Student: This site mixes exposed hydrophobic side chains with charged and polar ones. How does a small helical binder cover the first kind while satisfying the others?

The target is an archaeal DUF3860 domain-containing protein: MGRRWNEERRRNHQQAEWIVAWLRDNGPASIRQIVTALNGAGREVKAHIIQRALLKSPFVAKAGETNLDGEIHSLWVFSAD

The starting minibinder is: SMEELVEYLLELRDMLRGMLEGDADEMSVMAGWTYVLINYVQMMDGAEEALEEGEDEEEIEEYMSMLEKIMDEIETIGRKLLRKLRAKRAAAAQ

Folding the sequences together gives this model.
Amino acid sequence: MGRRWNEERRRNHQQAEWIVAWLRDNGPASIRQIVTALNGAGREVKAHIIQRALLKSPFVAKAGETNLDGEIHSLWVFSAD
Amino acid sequence: SMEELVEYLLELRDMLRGMLEGDADEMSVMAGWTYVLINYVQMMDGAEEALEEGEDEEEIEEYMSMLEKIMDEIETIGRKLLRKLRAKRAAAAQ
Repeated sequence: MGRRWNEERRRNHQQAEWIVAWLRDNGPASIRQIVTALNGAGREVKAHIIQRALLKSPFVAKAGETNLDGEIHSLWVFSAD
Repeated sequence: SMEELVEYLLELRDMLRGMLEGDADEMSVMAGWTYVLINYVQMMDGAEEALEEGEDEEEIEEYMSMLEKIMDEIETIGRKLLRKLRAKRAAAAQ
């Protein structure tokens, strides 16, 4: 476990906490909106990683749809229910 | 190394198991779960890239199989965590 491994763990933990807090405050939101917000806060992220992680979560639910640049995108919320 | 990543995913499994046995609040459970999934997806993404680059296929496939088995355990823990949170909400609503 090198110094960069510990920094990556910290970065991933900070991203996870940020996503949950942001989505609770600003949801429902699309994956595109979540990734845009992360990048705007100066956090590096690959969109497909966030997408796969959120879509595998039993705590994430579809709350609706929206039109983004002529395409339909799902809106997501964190919900324990 | 691949061995270090397997050990780390096992540590993350144990962290979630500790949340299930403890009294973790909803936000901590959701953040912890999201953190584990981000790590798992990154590990699998890295393994898939290594396969495309023609690295040791047998070793990488064994690694991916180990990660998938650990993730199956993590998903079982996640379903239990979700049931526990739902039970807490139902109790609070009464």

Tutor: We can compare mutants of the binder, each against the template, meaning the best design so far. All structures and outcomes here are computed rather than measured.

Student: What does valine in place of Leu81, in the binder's third helix, do?

Tutor: It ranks higher and becomes the template. Leucine only grazes target Phe59, and valine has no steady partner, although binder Asp45 gains contact with target Ile49. These contacts don't readily explain the improvement.

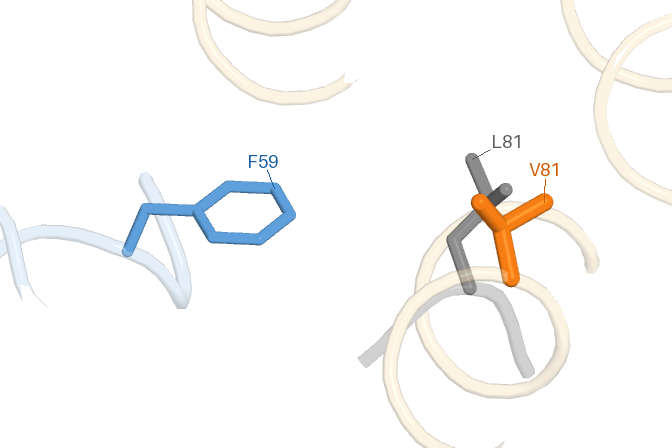
Valine (orange) in place of Leu81 (gray), with target Phe59 (blue). Only one of the repeated predictions is pictured each time, with dashes for its possible hydrogen bonds; some don't hold up in repeat predictions, and the text doesn't count them.

Student: What about phenylalanine in place of Met30, leucine in place of Tyr35 and arginine in place of Ile38, all in the second helix?

Tutor: That mutant comes out far behind, and the prediction cannot place it reliably on the target. In the template, Met30 lies against target Val20, Phe59 and Phe78, Tyr35 hydrogen-bonds to the backbone of target Arg9, and Ile38 covers target Ala16. A rigid ring or a buried charge may fit poorly, but the swaps aren't separated.

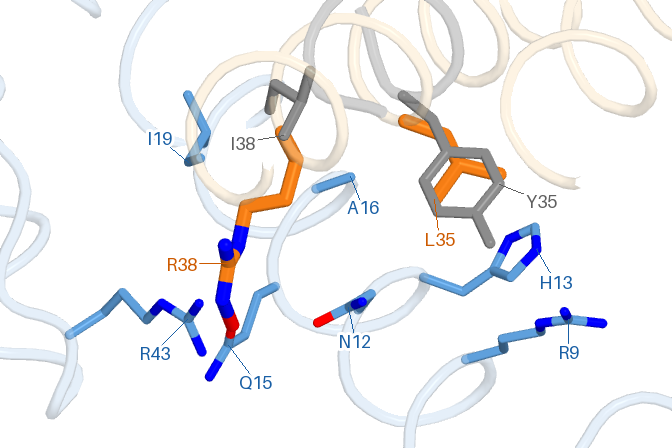
Arginine in place of Ile38 and leucine in place of Tyr35, near target Arg9, Asn12, His13 and Ala16.

Student: And isoleucine in place of Met30, with alanine in place of both Leu37 and Val41?

Tutor: It ranks lower. Isoleucine keeps methionine's partners, but binder Ala37 loses target Lys56 and Ser57, and binder Ala41 loses target Ala53. Thinner packing along the second helix is a plausible cause.

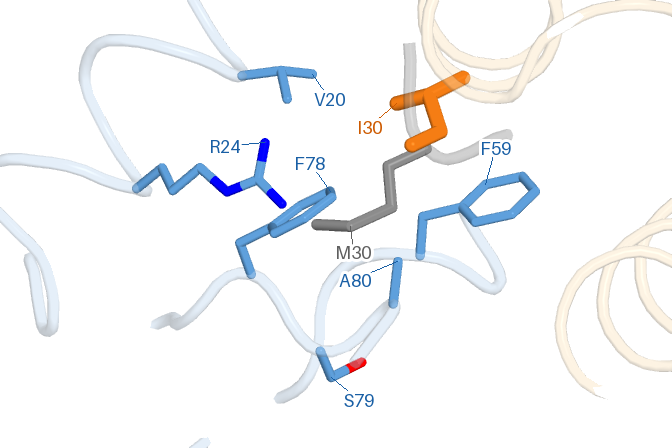
Isoleucine in place of Met30, with target Val20, Phe59 and Phe78.

Student: How about isoleucine in place of Tyr8, in the first helix, and methionine in place of Leu85, in the third?

Tutor: This pair ranks far higher, and both swaps enter the template. Isoleucine rests on target Trp5 and Arg9, as tyrosine does, while methionine settles against target Phe59 and Ala80, which leucine hardly reaches. Binder Glu11 also gains a salt bridge to target Arg9. Better hydrophobic fit at either position could be responsible.

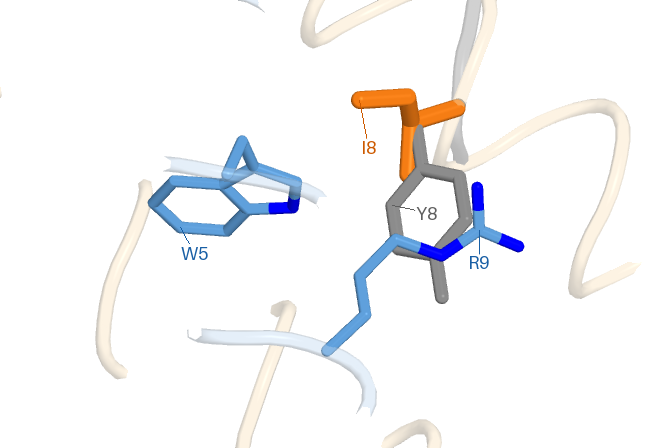
Isoleucine in place of Tyr8, beside target Trp5 and Arg9.

Student: Suppose we have glutamate in place of Met27, isoleucine in place of Met30 and alanine in place of Leu37?

Tutor: The combination is computed to be unfavorable. Glutamate, in the second helix, still touches target Val20 and forms a salt bridge with target Arg24. However, isoleucine gives up target Ser79, and alanine again loses target Lys56 and Ser57. The added charge pairing apparently cannot offset the lost packing.

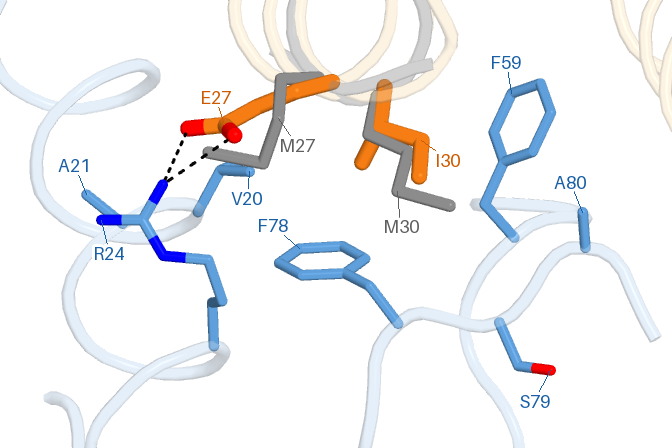
Isoleucine in place of Met30 and glutamate in place of Met27, with target Val20, Arg24 and Phe59.

Student: What happens with phenylalanine in place of Arg86 and glutamine in place of Arg89?

Tutor: The mutant ranks far lower. Near the end of the binder's third helix, Arg86 hydrogen-bonds to the backbone of target Ala80 and Asp81, and Arg89 forms a salt bridge with that aspartate. Neither replacement holds a contact, suggesting that this acidic end of the target prefers positive partners.

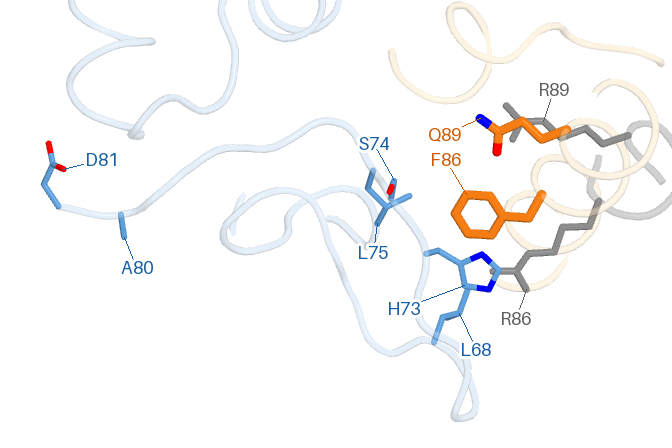
Phenylalanine in place of Arg86 and glutamine in place of Arg89, near target Ala80 and Asp81.

Student: And methionine in place of Ile38, with glutamate in place of Arg86?

Tutor: It falls far behind in the prediction. Methionine keeps target Ala16 and trades target Asn12 for Ile49 and Ile50. Glutamate cannot donate arginine's hydrogen bonds and may be repelled by target Asp81, though either swap could contribute.

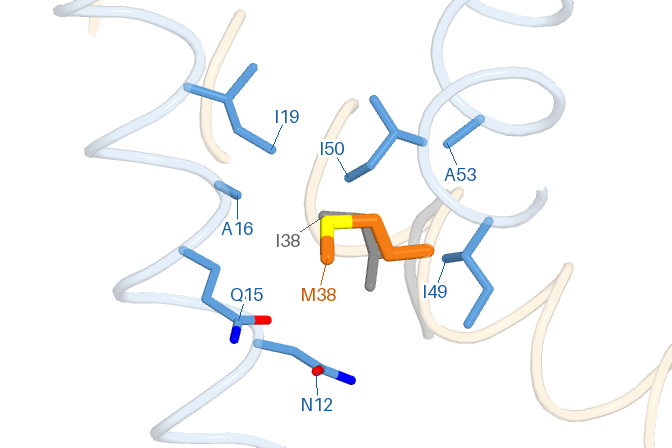
Methionine in place of Ile38, among target Asn12, Ala16, Ile49 and Ile50.

Student: What of tryptophan in place of Met30, with valine in place of both Ile38 and Asn39?

Tutor: These are computed to be strongly unfavorable, with no trustworthy bound arrangement. Tryptophan may be too bulky for methionine's hydrophobic patch. Valine shortens the side chain facing target Ala16 and cannot reproduce binder Asn39's hydrogen bond to target Asn12.

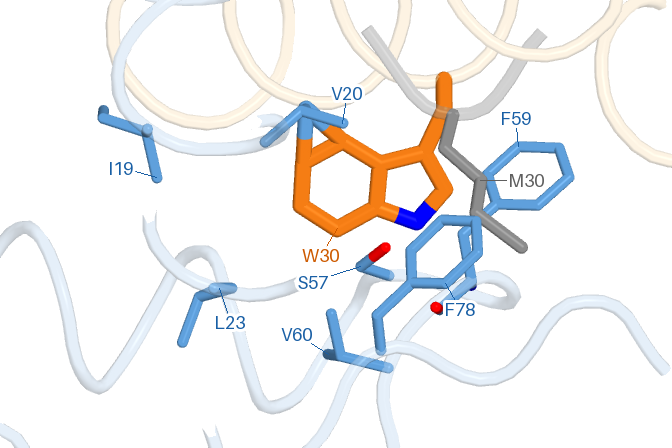
Tryptophan in place of Met30, with target Val20, Phe59 and Phe78.

Student: How does valine in place of Met30 fare, alongside leucine in place of Gly78 and tryptophan in place of Arg89?

Tutor: It ranks much lower, and its position on the target is uncertain. Valine lacks methionine's reach, leucine may crowd the spot where glycine skims target Pro58 and Phe59, and tryptophan has no charge for target Asp81. All three explanations are inferences from the template.

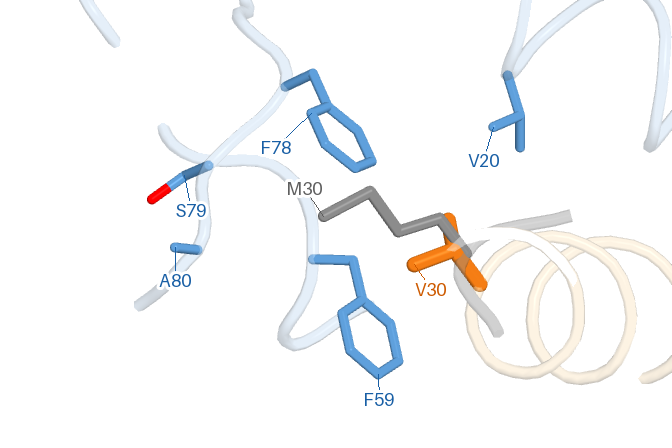
Valine in place of Met30, facing target Val20, Phe59 and Phe78.

Student: What about glutamine in place of Ile8, alone?

Tutor: That comes out behind. Isoleucine's packing against target Trp5 and Arg9 disappears, binder Met43 loses that tryptophan too, and binder Gln42 lets go of target Glu8. An indole ring and arginine's hydrocarbon stem probably favor a nonpolar neighbor over an amide.

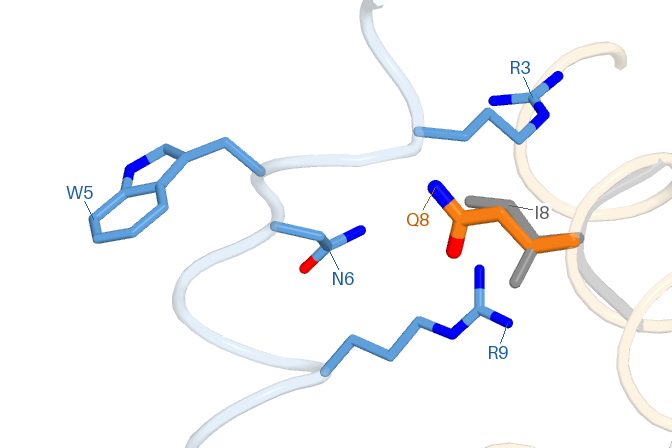
Glutamine in place of Ile8, beside target Trp5 and Arg9.

Student: And valine in place of both Met27 and Arg86, with tryptophan in place of Glu75?

Tutor: Together they rank far lower. Binder Val27 scarcely reaches methionine's partners, target Val20 and Arg24, and binder Val86 loses the backbone hydrogen bonds. Tryptophan, in the third helix, leans on target Lys56 and Pro58 but sacrifices glutamate's salt bridge to the lysine. Any of these losses could matter.

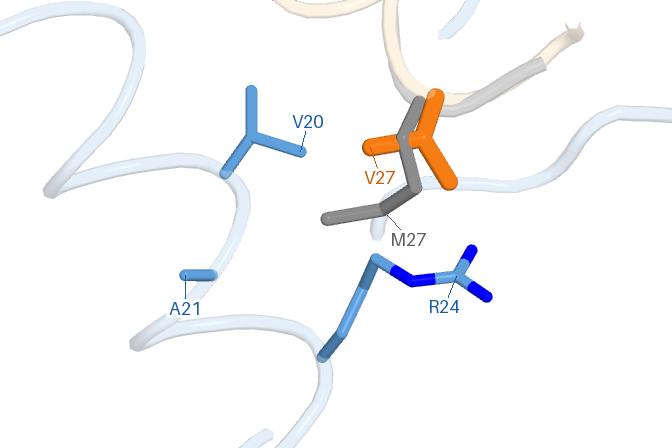
Valine in place of Met27, with target Val20, Ala21 and Arg24.

Student: What follows from aspartate in place of Trp33, methionine in place of Val81 and lysine in place of Arg89?

Tutor: The mutant comes out ahead, and all three swaps join the template. Tryptophan, in the second helix, covers target Pro58 and Phe59; aspartate keeps the phenylalanine contact and hydrogen-bonds to target Ser57. Methionine touches target Phe59, as valine by now does, and lysine preserves the salt bridge to target Asp81. The new hydrogen bond may help, but its contribution isn't isolated.

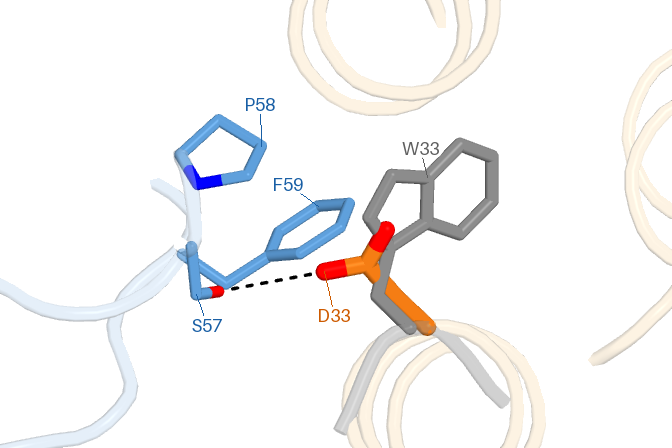
Aspartate in place of Trp33, beside target Ser57, Pro58 and Phe59.

Student: How about arginine in place of Met30 and leucine in place of Asp45?

Tutor: The prediction puts that pair far behind. Arginine keeps target Val20 and Phe78 but loses target Phe59, Ser79 and Ala80. Leucine, further along the same helix, retains packing against target His48 and Ile49 without aspartate's hydrogen bond to the histidine. Each swap seems to mismatch the local polarity.

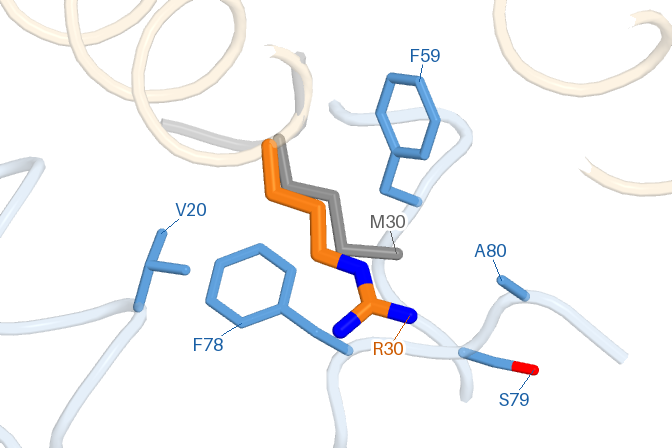
Arginine in place of Met30, with target Val20, Phe59, Phe78, Ser79 and Ala80.

Student: And serine in place of Gly22, isoleucine in place of Met30 and glutamate in place of Gln42?

Tutor: This mutant ranks lower. Binder position 22, in a loop, has no lasting target contact either way. Isoleucine loses target Ser79 and Ala80. Glutamate, in the second helix, keeps the hydrogen bond to target Asn12 but loses target Trp5 and Glu8, plausibly because a hydrogen-bond donor facing an acid becomes another acid.

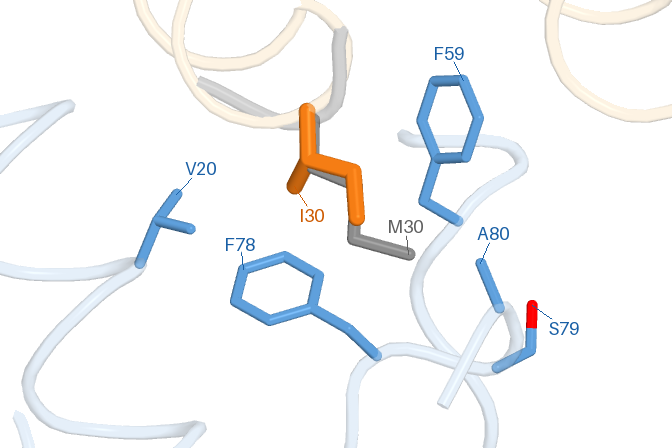
Isoleucine in place of Met30, near target Phe59, Phe78, Ser79 and Ala80.

Student: What does lysine in place of Asp33 do?

Tutor: It is computed to be highly unfavorable. Lysine lies against target Pro58 and Phe59, like the earlier tryptophan, and the hydrogen bond to target Ser57 is gone. A short acceptor probably suits that hydroxyl, while a positive charge may sit poorly near target Lys56.

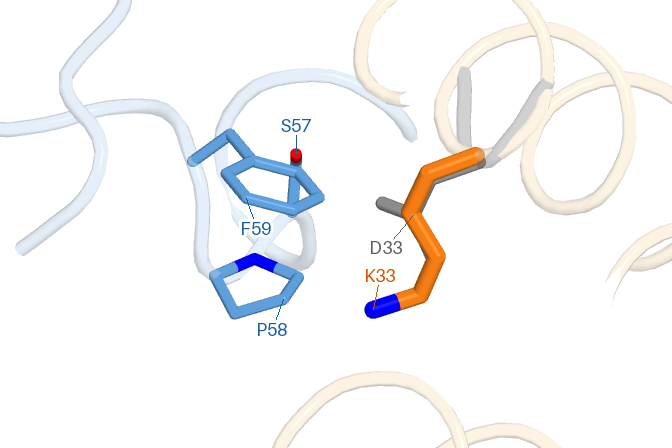
Lysine in place of Asp33, with target Ser57, Pro58 and Phe59.

Student: And glycine in place of Tyr35?

Tutor: It ranks about level, so the template stays. Tyrosine hydrogen-bonds to target Arg9 and covers target Asn12 and His13, whereas glycine only brushes that helix. Binder Leu12 picks up target Arg9, and binder Thr34 picks up target Phe78, which may compensate. A well-connected side chain can still be dispensable.

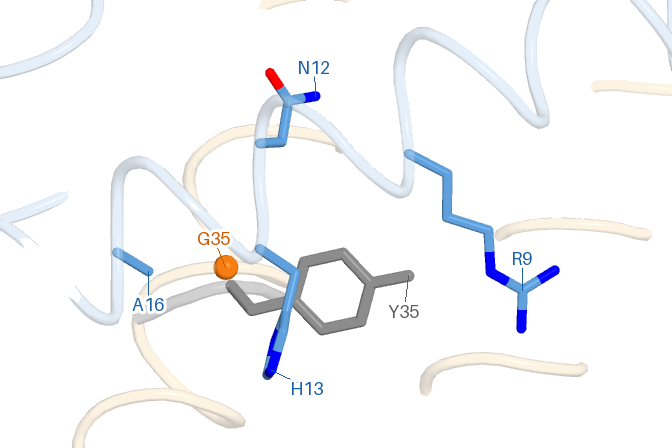
Glycine in place of Tyr35, near target Arg9, Asn12, His13 and Ala16.

Student: Which design is best overall?

Tutor: The one carrying Ile8, Asp33, Met81, Met85 and Lys89. It ranks far above the start, with a confidently predicted interface.

Its sequence is: SMEELVEILLELRDMLRGMLEGDADEMSVMAGDTYVLINYVQMMDGAEEALEEGEDEEEIEEYMSMLEKIMDEIETIGRKMLRKMRAKKAAAAQ

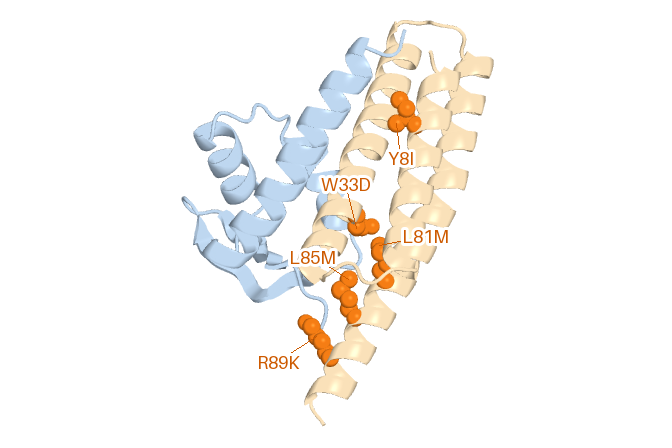
The whole final complex, with the target pale blue, the binder pale orange and side chains that differ from the start as orange spheres.

Student: So what does this target want from a binder?

Tutor: The predictions favor hydrophobic packing centered on the binder's second helix. Flexible Met30 fits against target Val20, Phe59 and Phe78, while Met27, Leu37, Ile38 and Val41 extend the binder's nonpolar face. On the flanking helices, binder Ile8 covers target Trp5, and binder Met81 and Met85 meet target Phe59.

Around that, they favor matched polar groups on the binder: aspartate at 33 for target Ser57, glutamine at 42 for target Glu8 and Asn12, acids at 45 and 75 for target His48 and Lys56, and positive side chains at 86 and 89 for the end of the target chain.

The clearest things to avoid in the binder are lysine at 33 and glutamine at 8. Every mutant that replaces Met30 or Arg86, or trims Leu37, also ranks lower, although those swaps always come with others, so their individual costs remain uncertain.